# Fitting a nanobody to a Roadblock/LC7 domain

How can a binder cover a surface where acidic side chains, nonpolar patches and exposed backbone lie close together? Burying nonpolar atoms is generally favorable, but polar groups stripped of water need new partners. That is the problem posed by this site on a Roadblock/LC7 domain-containing protein from Hymenobacter. Every structure and binding verdict here comes from computation, not experiment.

Target sequence: MKPKNYRRKATRQSGLSKTNNLIAPPEDQAEQLVHQILAVLPSLRLVAVVDVADGRCQAGWSGLDDVTPQTAAQHSAALVRYQQLAVHQLEEEAVEEMSFLLSTQLHLVRMLPGGQQFLYLVGEKESISLGLVREQLRGQLQPLMLSN

Starting nanobody: QVQLVESGGGSVQAGGSLRLSCAASGSSLRNYTIGWFRQAPGKEREGVAALRAEDGSTYYANSVKGRFTVSLDNAKNTVYLQMNSLKPEDTALYYCAATRFFFSNPLDPSIYQYWGQGTQVTVSA

Structure prediction before any mutation:
Amino acid sequence: MKPKNYRRKATRQSGLSKTNNLIAPPEDQAEQLVHQILAVLPSLRLVAVVDVADGRCQAGWSGLDDVTPQTAAQHSAALVRYQQLAVHQLEEEAVEEMSFLLSTQLHLVRMLPGGQQFLYLVGEKESISLGLVREQLRGQLQPLMLSN
Amino acid sequence: QVQLVESGGGSVQAGGSLRLSCAASGSSLRNYTIGWFRQAPGKEREGVAALRAEDGSTYYANSVKGRFTVSLDNAKNTVYLQMNSLKPEDTALYYCAATRFFFSNPLDPSIYQYWGQGTQVTVSA
Repeated sequence: MKPKNYRRKATRQSGLSKTNNLIAPPEDQAEQLVHQILAVLPSLRLVAVVDVADGRCQAGWSGLDDVTPQTAAQHSAALVRYQQLAVHQLEEEAVEEMSFLLSTQLHLVRMLPGGQQFLYLVGEKESISLGLVREQLRGQLQPLMLSN
Repeated sequence: QVQLVESGGGSVQAGGSLRLSCAASGSSLRNYTIGWFRQAPGKEREGVAALRAEDGSTYYANSVKGRFTVSLDNAKNTVYLQMNSLKPEDTALYYCAATRFFFSNPLDPSIYQYWGQGTQVTVSA
């Protein structure tokens, strides 16, 4: 039996080799995830599904006037890549989540199964808490993990 | 909340040109994806062209590539659809639409949140 469960950080395949790997969810799954997240966390101001390697936004929505999902994706992916580089030296450690508490906002990065993409969320900290977000994400991300 | 009003429709003979306008009010289009859609009698609404205002990326249905051009004037908050080399098959009610969602296929009408009333384009043989 060939092992198919390699670490997927920096394992984004070249465009020449099509495999049945789980480097990234299909685009319709990313779009469905965005809708599902907004349904259970309707006070969010931004949600994006982001490719770690190039900061490409696979799907997203923004209620912020000055920020698009595409812009947020580029910035947040750079932060994730730097943190992954930093922890790479700590063998058997991988980034699972990053959170930032700003003056009025809570920002959250949650790595998706396979480590090639992450979910990026922005909300007002008066309307949302880490505990609430983590609880809701557990329910929404369970299908992606099980379908693996 | 953005409101959209289309104009510029009309009748033209095959081979002719029209320019449709979509004037937006209530919000700047600069953070929207804006699409043009059309619906011919007896057919489903289909995507024609779209523009991501943030980076200027444009998208076209295969049936209109090379003939139609979508553009945005930020100062006027208006999107245009330049339609050249018109064919009778282009006859339809044309809609402008806008969305704050970012999805990979911006020609899919189901992702659009705000819609105009439509403007009729009729191309006679």

Numbering is sequential along each chain, without an antibody scheme. Substitutions are always in the nanobody, whose binding loops are CDR1, CDR2 and CDR3. Each trial modifies the incumbent, the best design so far, and is compared with it.

## CDR3 and the surrounding surface

Problem 1. Binder Glu54 hydrogen-bonds to target Thr68 and Thr71, and binder Ser104 to target Glu27. Binder Phe102 lies against target Cys57, Pro69 and Gln70, while binder Gln113 grazes target Trp61. What follows from combining Glu54→Ala, Phe102→Gln, Ser104→Tyr and Gln113→Gly?

Solution. The variant ranks far worse and has no reliable modelled placement. Losing both polar and aromatic contacts may be responsible, but no single substitution can be blamed.

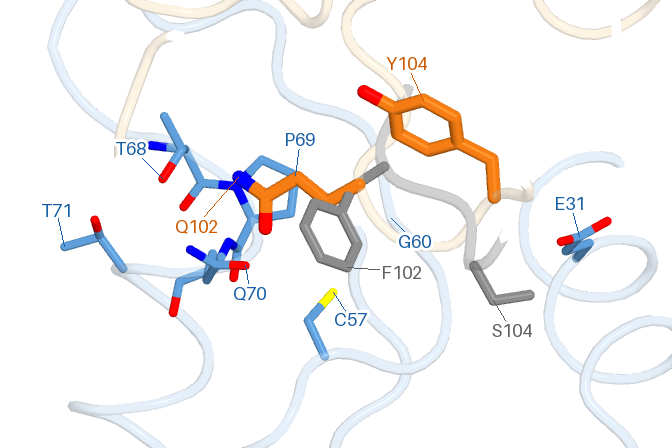
Ser104→Tyr and Phe102→Gln are laid onto the earlier pose near target Glu31, Cys57, Pro69 and Gln70, with old side chains gray, new ones orange and target residues blue. The close-ups each come from a single predicted structure, whose polar contacts are dashed; the description keeps to bonds found in a majority of the models.

Problem 2. Binder Phe103 rests against target Glu31, Val34, His35 and Ala59. How does Phe103→Arg fare?

Solution. The modelled interaction gets weaker. The pose shifts, and arginine forms salt bridges with target Asp28 and Glu31 but leaves Val34, His35 and Ala59. Solvent-exposed charge pairs probably do not repay the lost ring packing.

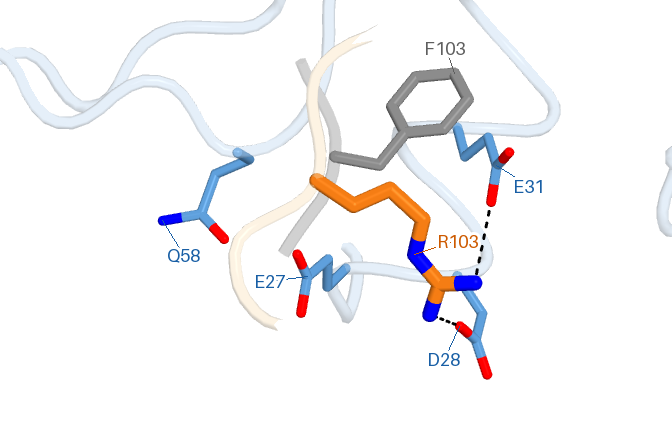
Phe103→Arg is shown in the new pose near target Glu27, Asp28 and Glu31.

## Contacts across the three CDRs

Problem 3. In CDR1, Asn31 hydrogen-bonds to the backbone of target Asp65 and touches target Thr68. What does Asn31→Tyr do?

Solution. It is predicted to boost binding and becomes the incumbent. Tyrosine lies against target Asp66 and Thr68, while binder Arg100 gains hydrogen bonds to target Ser62 and the Val67 backbone. The broad ring may cover this loop better and help seat the arginine.

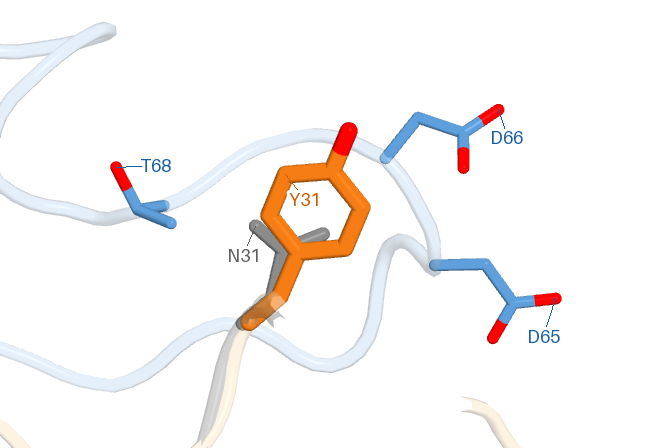
Asn31→Tyr is shown in the new pose beside target Asp65, Asp66 and Thr68.

Problem 4. Binder Phe103 still spans target Glu31, Val34, His35 and Ala59. What is the effect of Phe103→His?

Solution. The design ranks far worse. Histidine hydrogen-bonds to target Glu31 but loses the other neighbors. As the pose shifts, binder Ser104 loses its bonds to target Glu31, and binder Arg100 one to target Ser62. The smaller, more polar ring seems a poor filler for this patch.

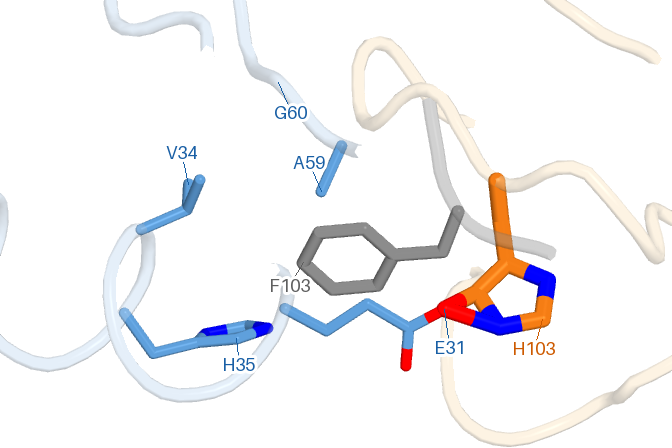
Phe103→His is shown with target Glu31, Val34, His35 and Ala59.

Problem 5. Arg52 in CDR2 makes no consistent contact with the target. What happens with Arg52→Thr?

Solution. The result is a poorer predicted binder. Threonine only brushes target Gln70, and the pose shifts. Direct contacts do not explain the loss, though arginine might support the binder's loop shape.

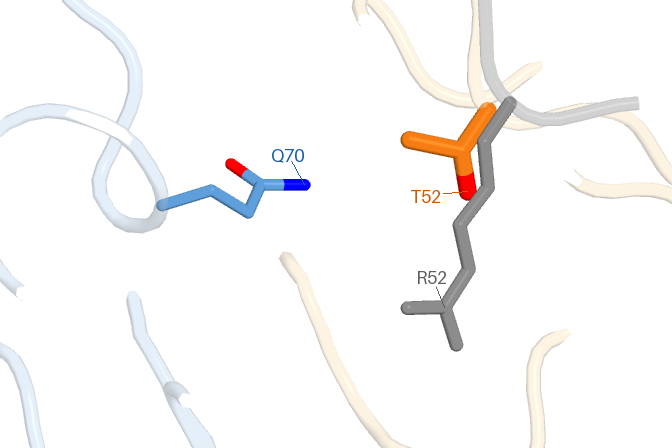
Arg52→Thr is shown near target Gln70.

Problem 6. Asn105 in CDR3 also lacks a steady target partner. How does Asn105→Thr compare?

Solution. This substitution is predicted to diminish binding. Threonine grazes target Glu31, and binder Arg100 gains contact with target Asp65. Neither change accounts for the decline.

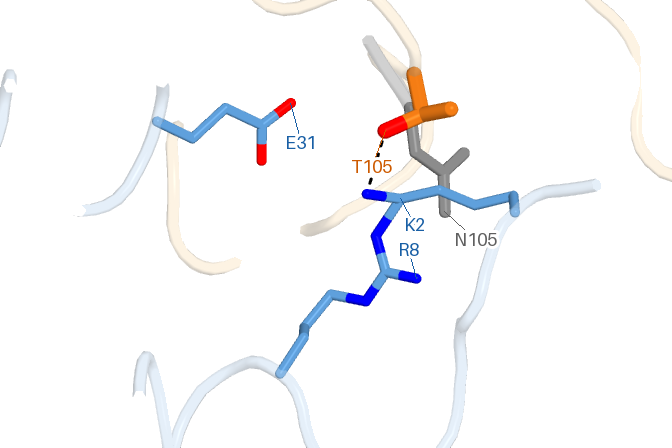
Asn105→Thr is shown with target Lys2, Arg8 and Glu31.

## Around target Trp61 and Ser62

Problem 7. Binder Phe101 nestles among target Val34, His35, Leu38 and Trp61, and binder Phe102 covers target Cys57, Pro69 and Gln70. Binder Gln113 skims target Trp61, while binder Tyr114 has no regular contact. What comes of Phe101→Gln, Phe102→Leu, Gln113→Leu and Tyr114→Phe together?

Solution. The combination is predicted to be severely damaging, with no dependable binding orientation. Removing neighboring interface rings is a plausible cause, although the substitutions cannot be separated here.

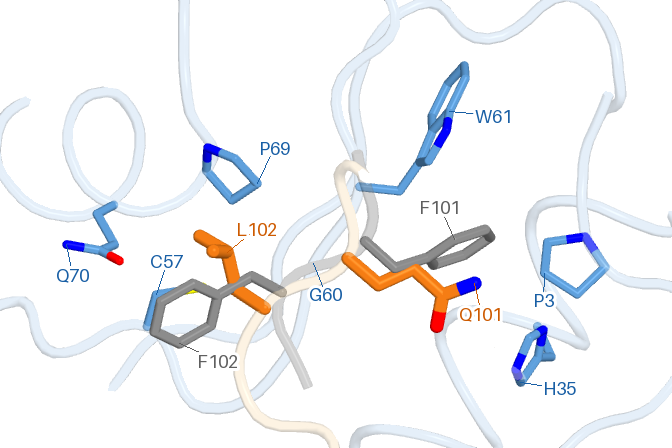
Phe101→Gln and Phe102→Leu are laid onto the earlier pose near target His35, Cys57, Trp61, Pro69 and Gln70.

Problem 8. Binder Arg100 hydrogen-bonds to the target backbone at Ser62, Leu64, Asp65 and Val67, and to the Ser62 side chain. What does Arg100→Phe do?

Solution. The modelled interaction gets much weaker, and the binder's position becomes uncertain. Arginine's guanidinium group can donate hydrogen bonds to several backbone carbonyls at once. A phenyl ring cannot, which likely leaves this target loop without partners.

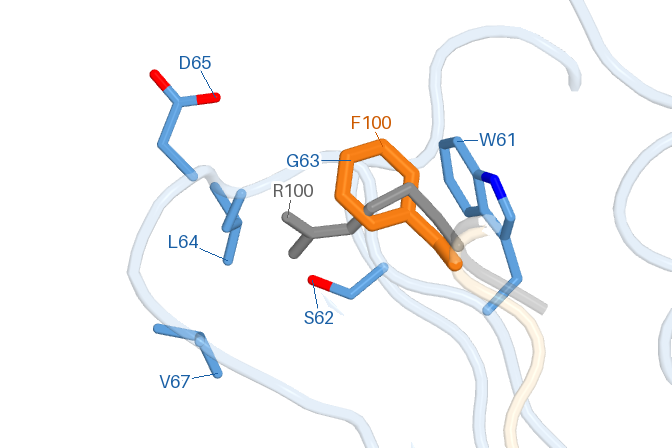
Arg100→Phe is laid onto the earlier pose beside target Ser62, Leu64, Asp65 and Val67.

Problem 9. Binder Gln113 makes only glancing contact with target Trp61. How does Gln113→Glu fare?

Solution. It is a better predicted binder and takes over as incumbent, keeping Tyr31. Glutamate hydrogen-bonds to target Trp61. Its carboxylate is probably a better acceptor for the indole NH than the similarly sized amide.

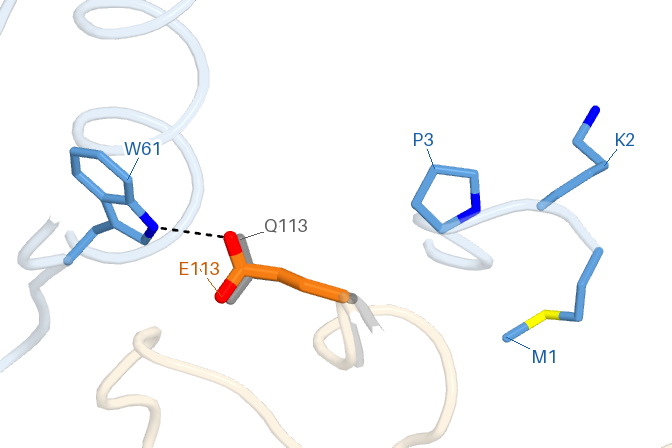
Gln113→Glu is shown with target Met1, Lys2, Pro3 and Trp61.

## The target loop and helix from Ser62 to Thr71

Problem 10. Binder Glu54 hydrogen-bonds to target Thr68, Gln70 and Thr71, and binder Arg100 to the target backbone at Ser62, Leu64 and Val67. Binder Phe101 and Phe102 hold their patches around target Trp61 and Pro69, respectively. What follows from Glu54→Asp, Arg100→Lys, Phe101→Leu and Phe102→Tyr together?

Solution. Although each substitution is conservative, the set ranks far worse. On the target, aspartate reaches only Thr68, lysine trades the backbone bonds for a salt bridge with Asp65, and leucine keeps only Trp61. Tyrosine preserves the old ring's contacts, but binder Glu113 loses its hydrogen bond. Reach and shape seem to matter beyond chemical class, though each substitution's share is unknown.

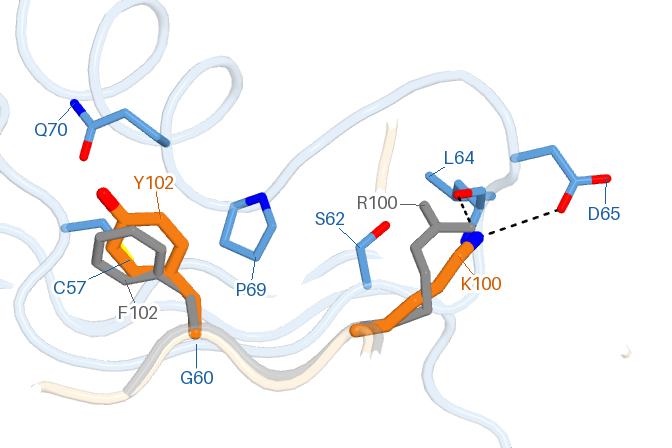
Phe102→Tyr and Arg100→Lys are shown with target Cys57, Ser62, Asp65, Pro69 and Gln70.

Problem 11. With binder Glu54 bonded to target Thr68, Gln70 and Thr71, what is the effect of Glu54→Val?

Solution. Predicted binding is diminished. Valine still touches target Thr68, but its side chain cannot hydrogen-bond. The polar start of this helix appears to favor a long acceptor.

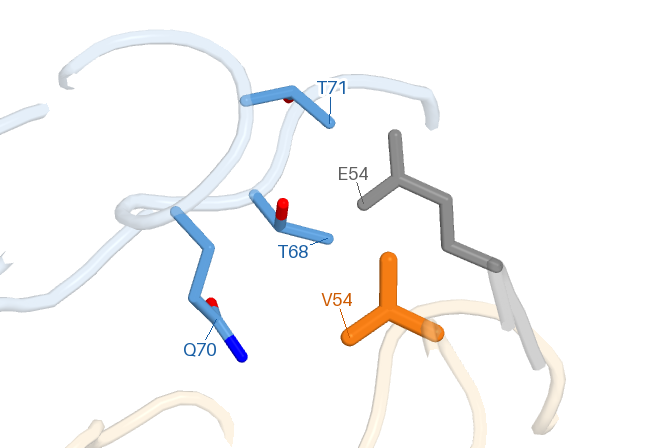
Glu54→Val is shown beside target Thr68, Gln70 and Thr71.

## CDR3 along the helix and strand

Problem 12. Binder Phe101 and Phe103 both lean on target Val34 and His35. Binder Ser104 touches target Glu27 and hydrogen-bonds to target Glu31, while binder Ser110 has no steady partner. How do Phe101→Tyr, Phe103→Tyr, Ser104→Arg and Ser110→Ile fare together?

Solution. The modelled interaction gets weaker, and the pose shifts. Binder Tyr101 keeps the old contacts, while Tyr103 hydrogen-bonds to target His35 and the Glu31 backbone but leaves Val34. Arginine bonds to target Gln58, and isoleucine grazes target Tyr6. The new bonds may not offset the lost helix contacts, but no cause is isolated.

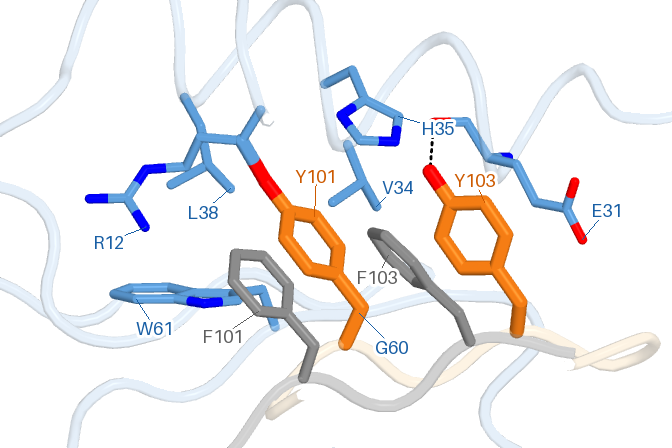
Phe101→Tyr and Phe103→Tyr are shown with target Glu31, Val34, His35, Leu38 and Trp61.

Problem 13. Binder Tyr31 covers target Asp66 and Thr68, and binder Phe102 sits by target Cys57, Pro69 and Gln70. Binder Ser110 lacks a regular partner, and binder Glu113 bonds to target Trp61. What results from Tyr31→Asp, Phe102→Trp, Ser110→Arg and Glu113→Gly?

Solution. This design is a much poorer predicted binder, with a shifted pose. Aspartate brings negative charge close to target Asp65 and Asp66, and glycine gives up the Trp61 bond. Tryptophan retains the old ring's contacts, while arginine only skims target Leu16 and Leu22. Repulsion and the lost bond are likely contributors, though neither is tested alone.

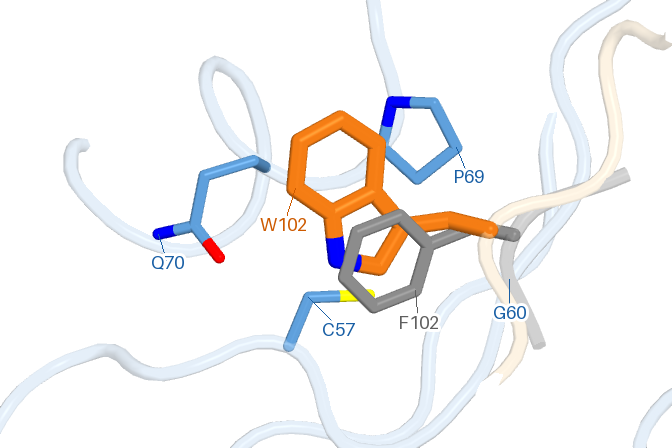
Phe102→Trp is shown in the new pose with target Cys57, Gly60, Pro69 and Gln70.

Problem 14. The incumbent now carries Glu113, and its Phe103 still meets target Glu31, Val34, His35 and Ala59. What does Phe103→His do in this background?

Solution. It ranks worse. The pose shifts and histidine touches only target Glu31, again suggesting that it cannot replace phenylalanine's packing on its own.

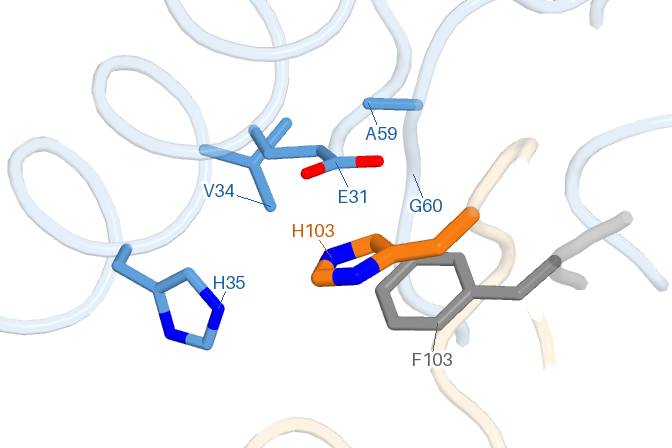
Phe103→His is shown near target Glu31, Val34, His35 and Ala59.

Problem 15. Binder Phe103 has those same contacts, whereas binder Asp108, Ser110 and Tyr112 have no consistent ones. What comes of combining Phe103→His, Asp108→Arg, Ser110→Thr and Tyr112→Trp?

Solution. The combination is predicted to be advantageous, and all its substitutions pass into the new incumbent. In a different pose, histidine rests against target Glu27, arginine forms a salt bridge with target Asp28, and threonine hydrogen-bonds to target Glu31. Tryptophan makes no steady contact. Histidine is unfavorable alone, so the gain presumably depends on its companions, perhaps through a better match to this acidic helix. None can be credited individually.

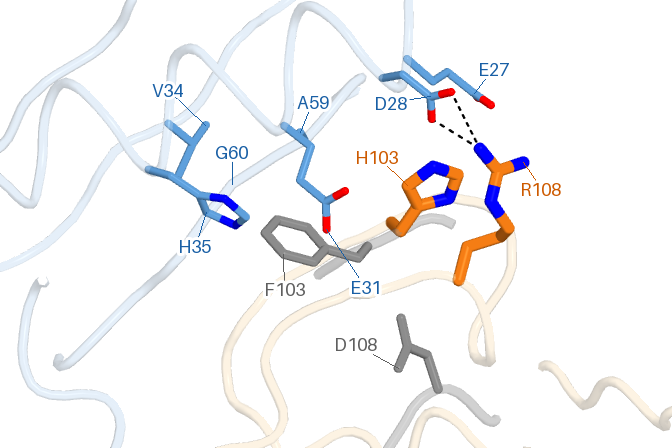
Phe103→His and Asp108→Arg are shown with target Glu27, Asp28, Glu31 and His35.

## The patch around target Tyr6 and Trp61

Problem 16. Binder Phe101 now touches target Tyr6 as well as Val34, His35, Leu38 and Trp61. How does Phe101→Ile fare?

Solution. The substitution is predicted to be highly damaging, and no trustworthy pose emerges. Hydrophobicity alone seems insufficient, since a branched side chain lacks the ring's reach and flat face.

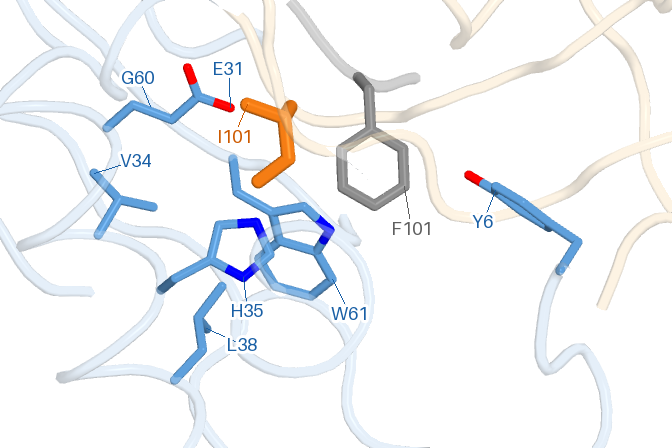
Phe101→Ile is laid against target Tyr6, Val34, His35, Leu38 and Trp61.

Problem 17. Starting from the same Phe101 contacts, what does Phe101→Asn do?

Solution. The modelled interaction gets far weaker. The pose shifts, and asparagine touches only target Trp61. Like isoleucine, it is probably too small to bridge the helix and strand, and its polarity suits the patch poorly.

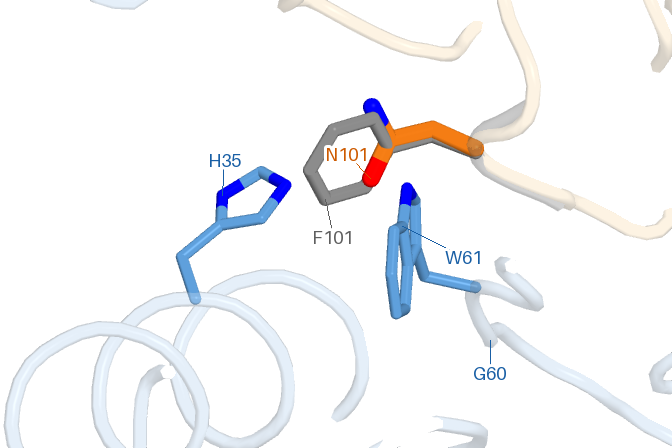
Phe101→Asn is shown in the new pose near target His35, Gly60 and Trp61.

Problem 18. Binder Glu113 hydrogen-bonds to target Trp61. What is the effect of Glu113→Asn?

Solution. The variant ranks worse. Asparagine loses that bond and merely brushes target Tyr6. In the shifted pose, binder His103 gains a bond to target Asp28, while binder Arg100 leaves target Gly63. Together with the glutamine comparison, this suggests that a carboxylate serves better here than an amide.

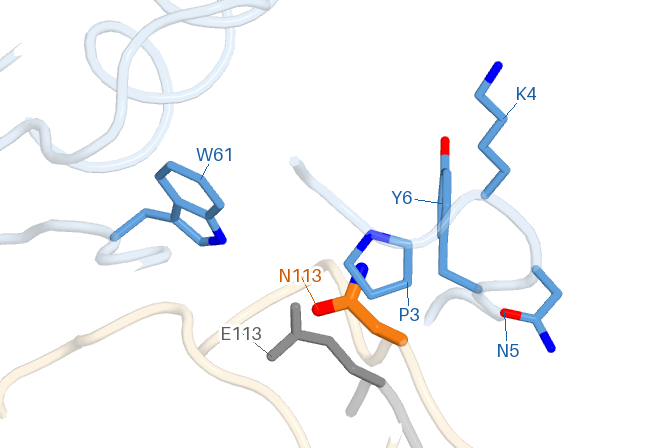
Glu113→Asn is shown with target Pro3, Tyr6 and Trp61.

## The interface as a whole

The best design is that of trial 15, carrying Asn31→Tyr, Phe103→His, Asp108→Arg, Ser110→Thr, Tyr112→Trp and Gln113→Glu. It ranks far better than the start, and its interface is predicted with confidence.

Final nanobody: QVQLVESGGGSVQAGGSLRLSCAASGSSLRYYTIGWFRQAPGKEREGVAALRAEDGSTYYANSVKGRFTVSLDNAKNTVYLQMNSLKPEDTALYYCAATRFFHSNPLRPTIWEYWGQGTQVTVSA

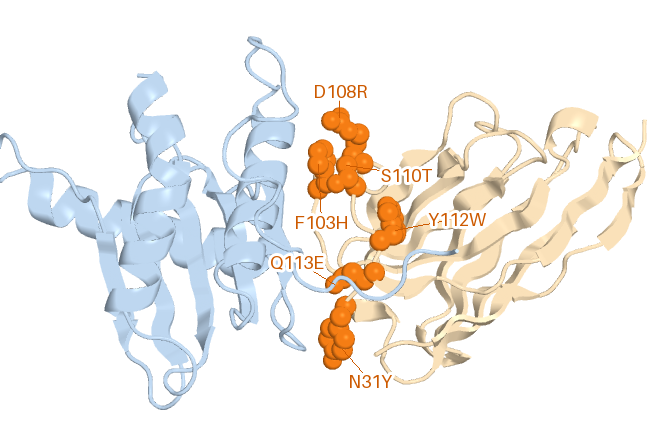
The final complex shows the target in pale blue, the binder in pale orange and the side chains that differ from the start as orange spheres.

The predictions favor a CDR3 core with Arg100 donating hydrogen bonds to the target backbone around Ser62 and Leu64, and Phe101 bridging target Val34, His35, Leu38 and Trp61. Binder Phe102 covers target Cys57, Pro69 and Gln70 and pairs its backbone with target Gly60, although it is never varied alone.

Around that core, they favor binder Tyr31 against the target's acidic loop, Glu54 reaching target Thr68 and Gln70, and Glu113 accepting a bond from target Trp61. The target helix bearing Glu27, Asp28 and Glu31 suits either binder Phe103 or, better, the combination of His103, Arg108, Thr110 and Trp112.

They disfavor smaller, nonaromatic side chains at binder position 101, nonpolar ones at 54 or 100, amides at 113, and histidine or arginine introduced alone at 103. Negative charge at binder position 31 is suspect too. Even binder Arg52 and Asn105, which lack steady target contacts, are predicted to be better kept than replaced by threonine.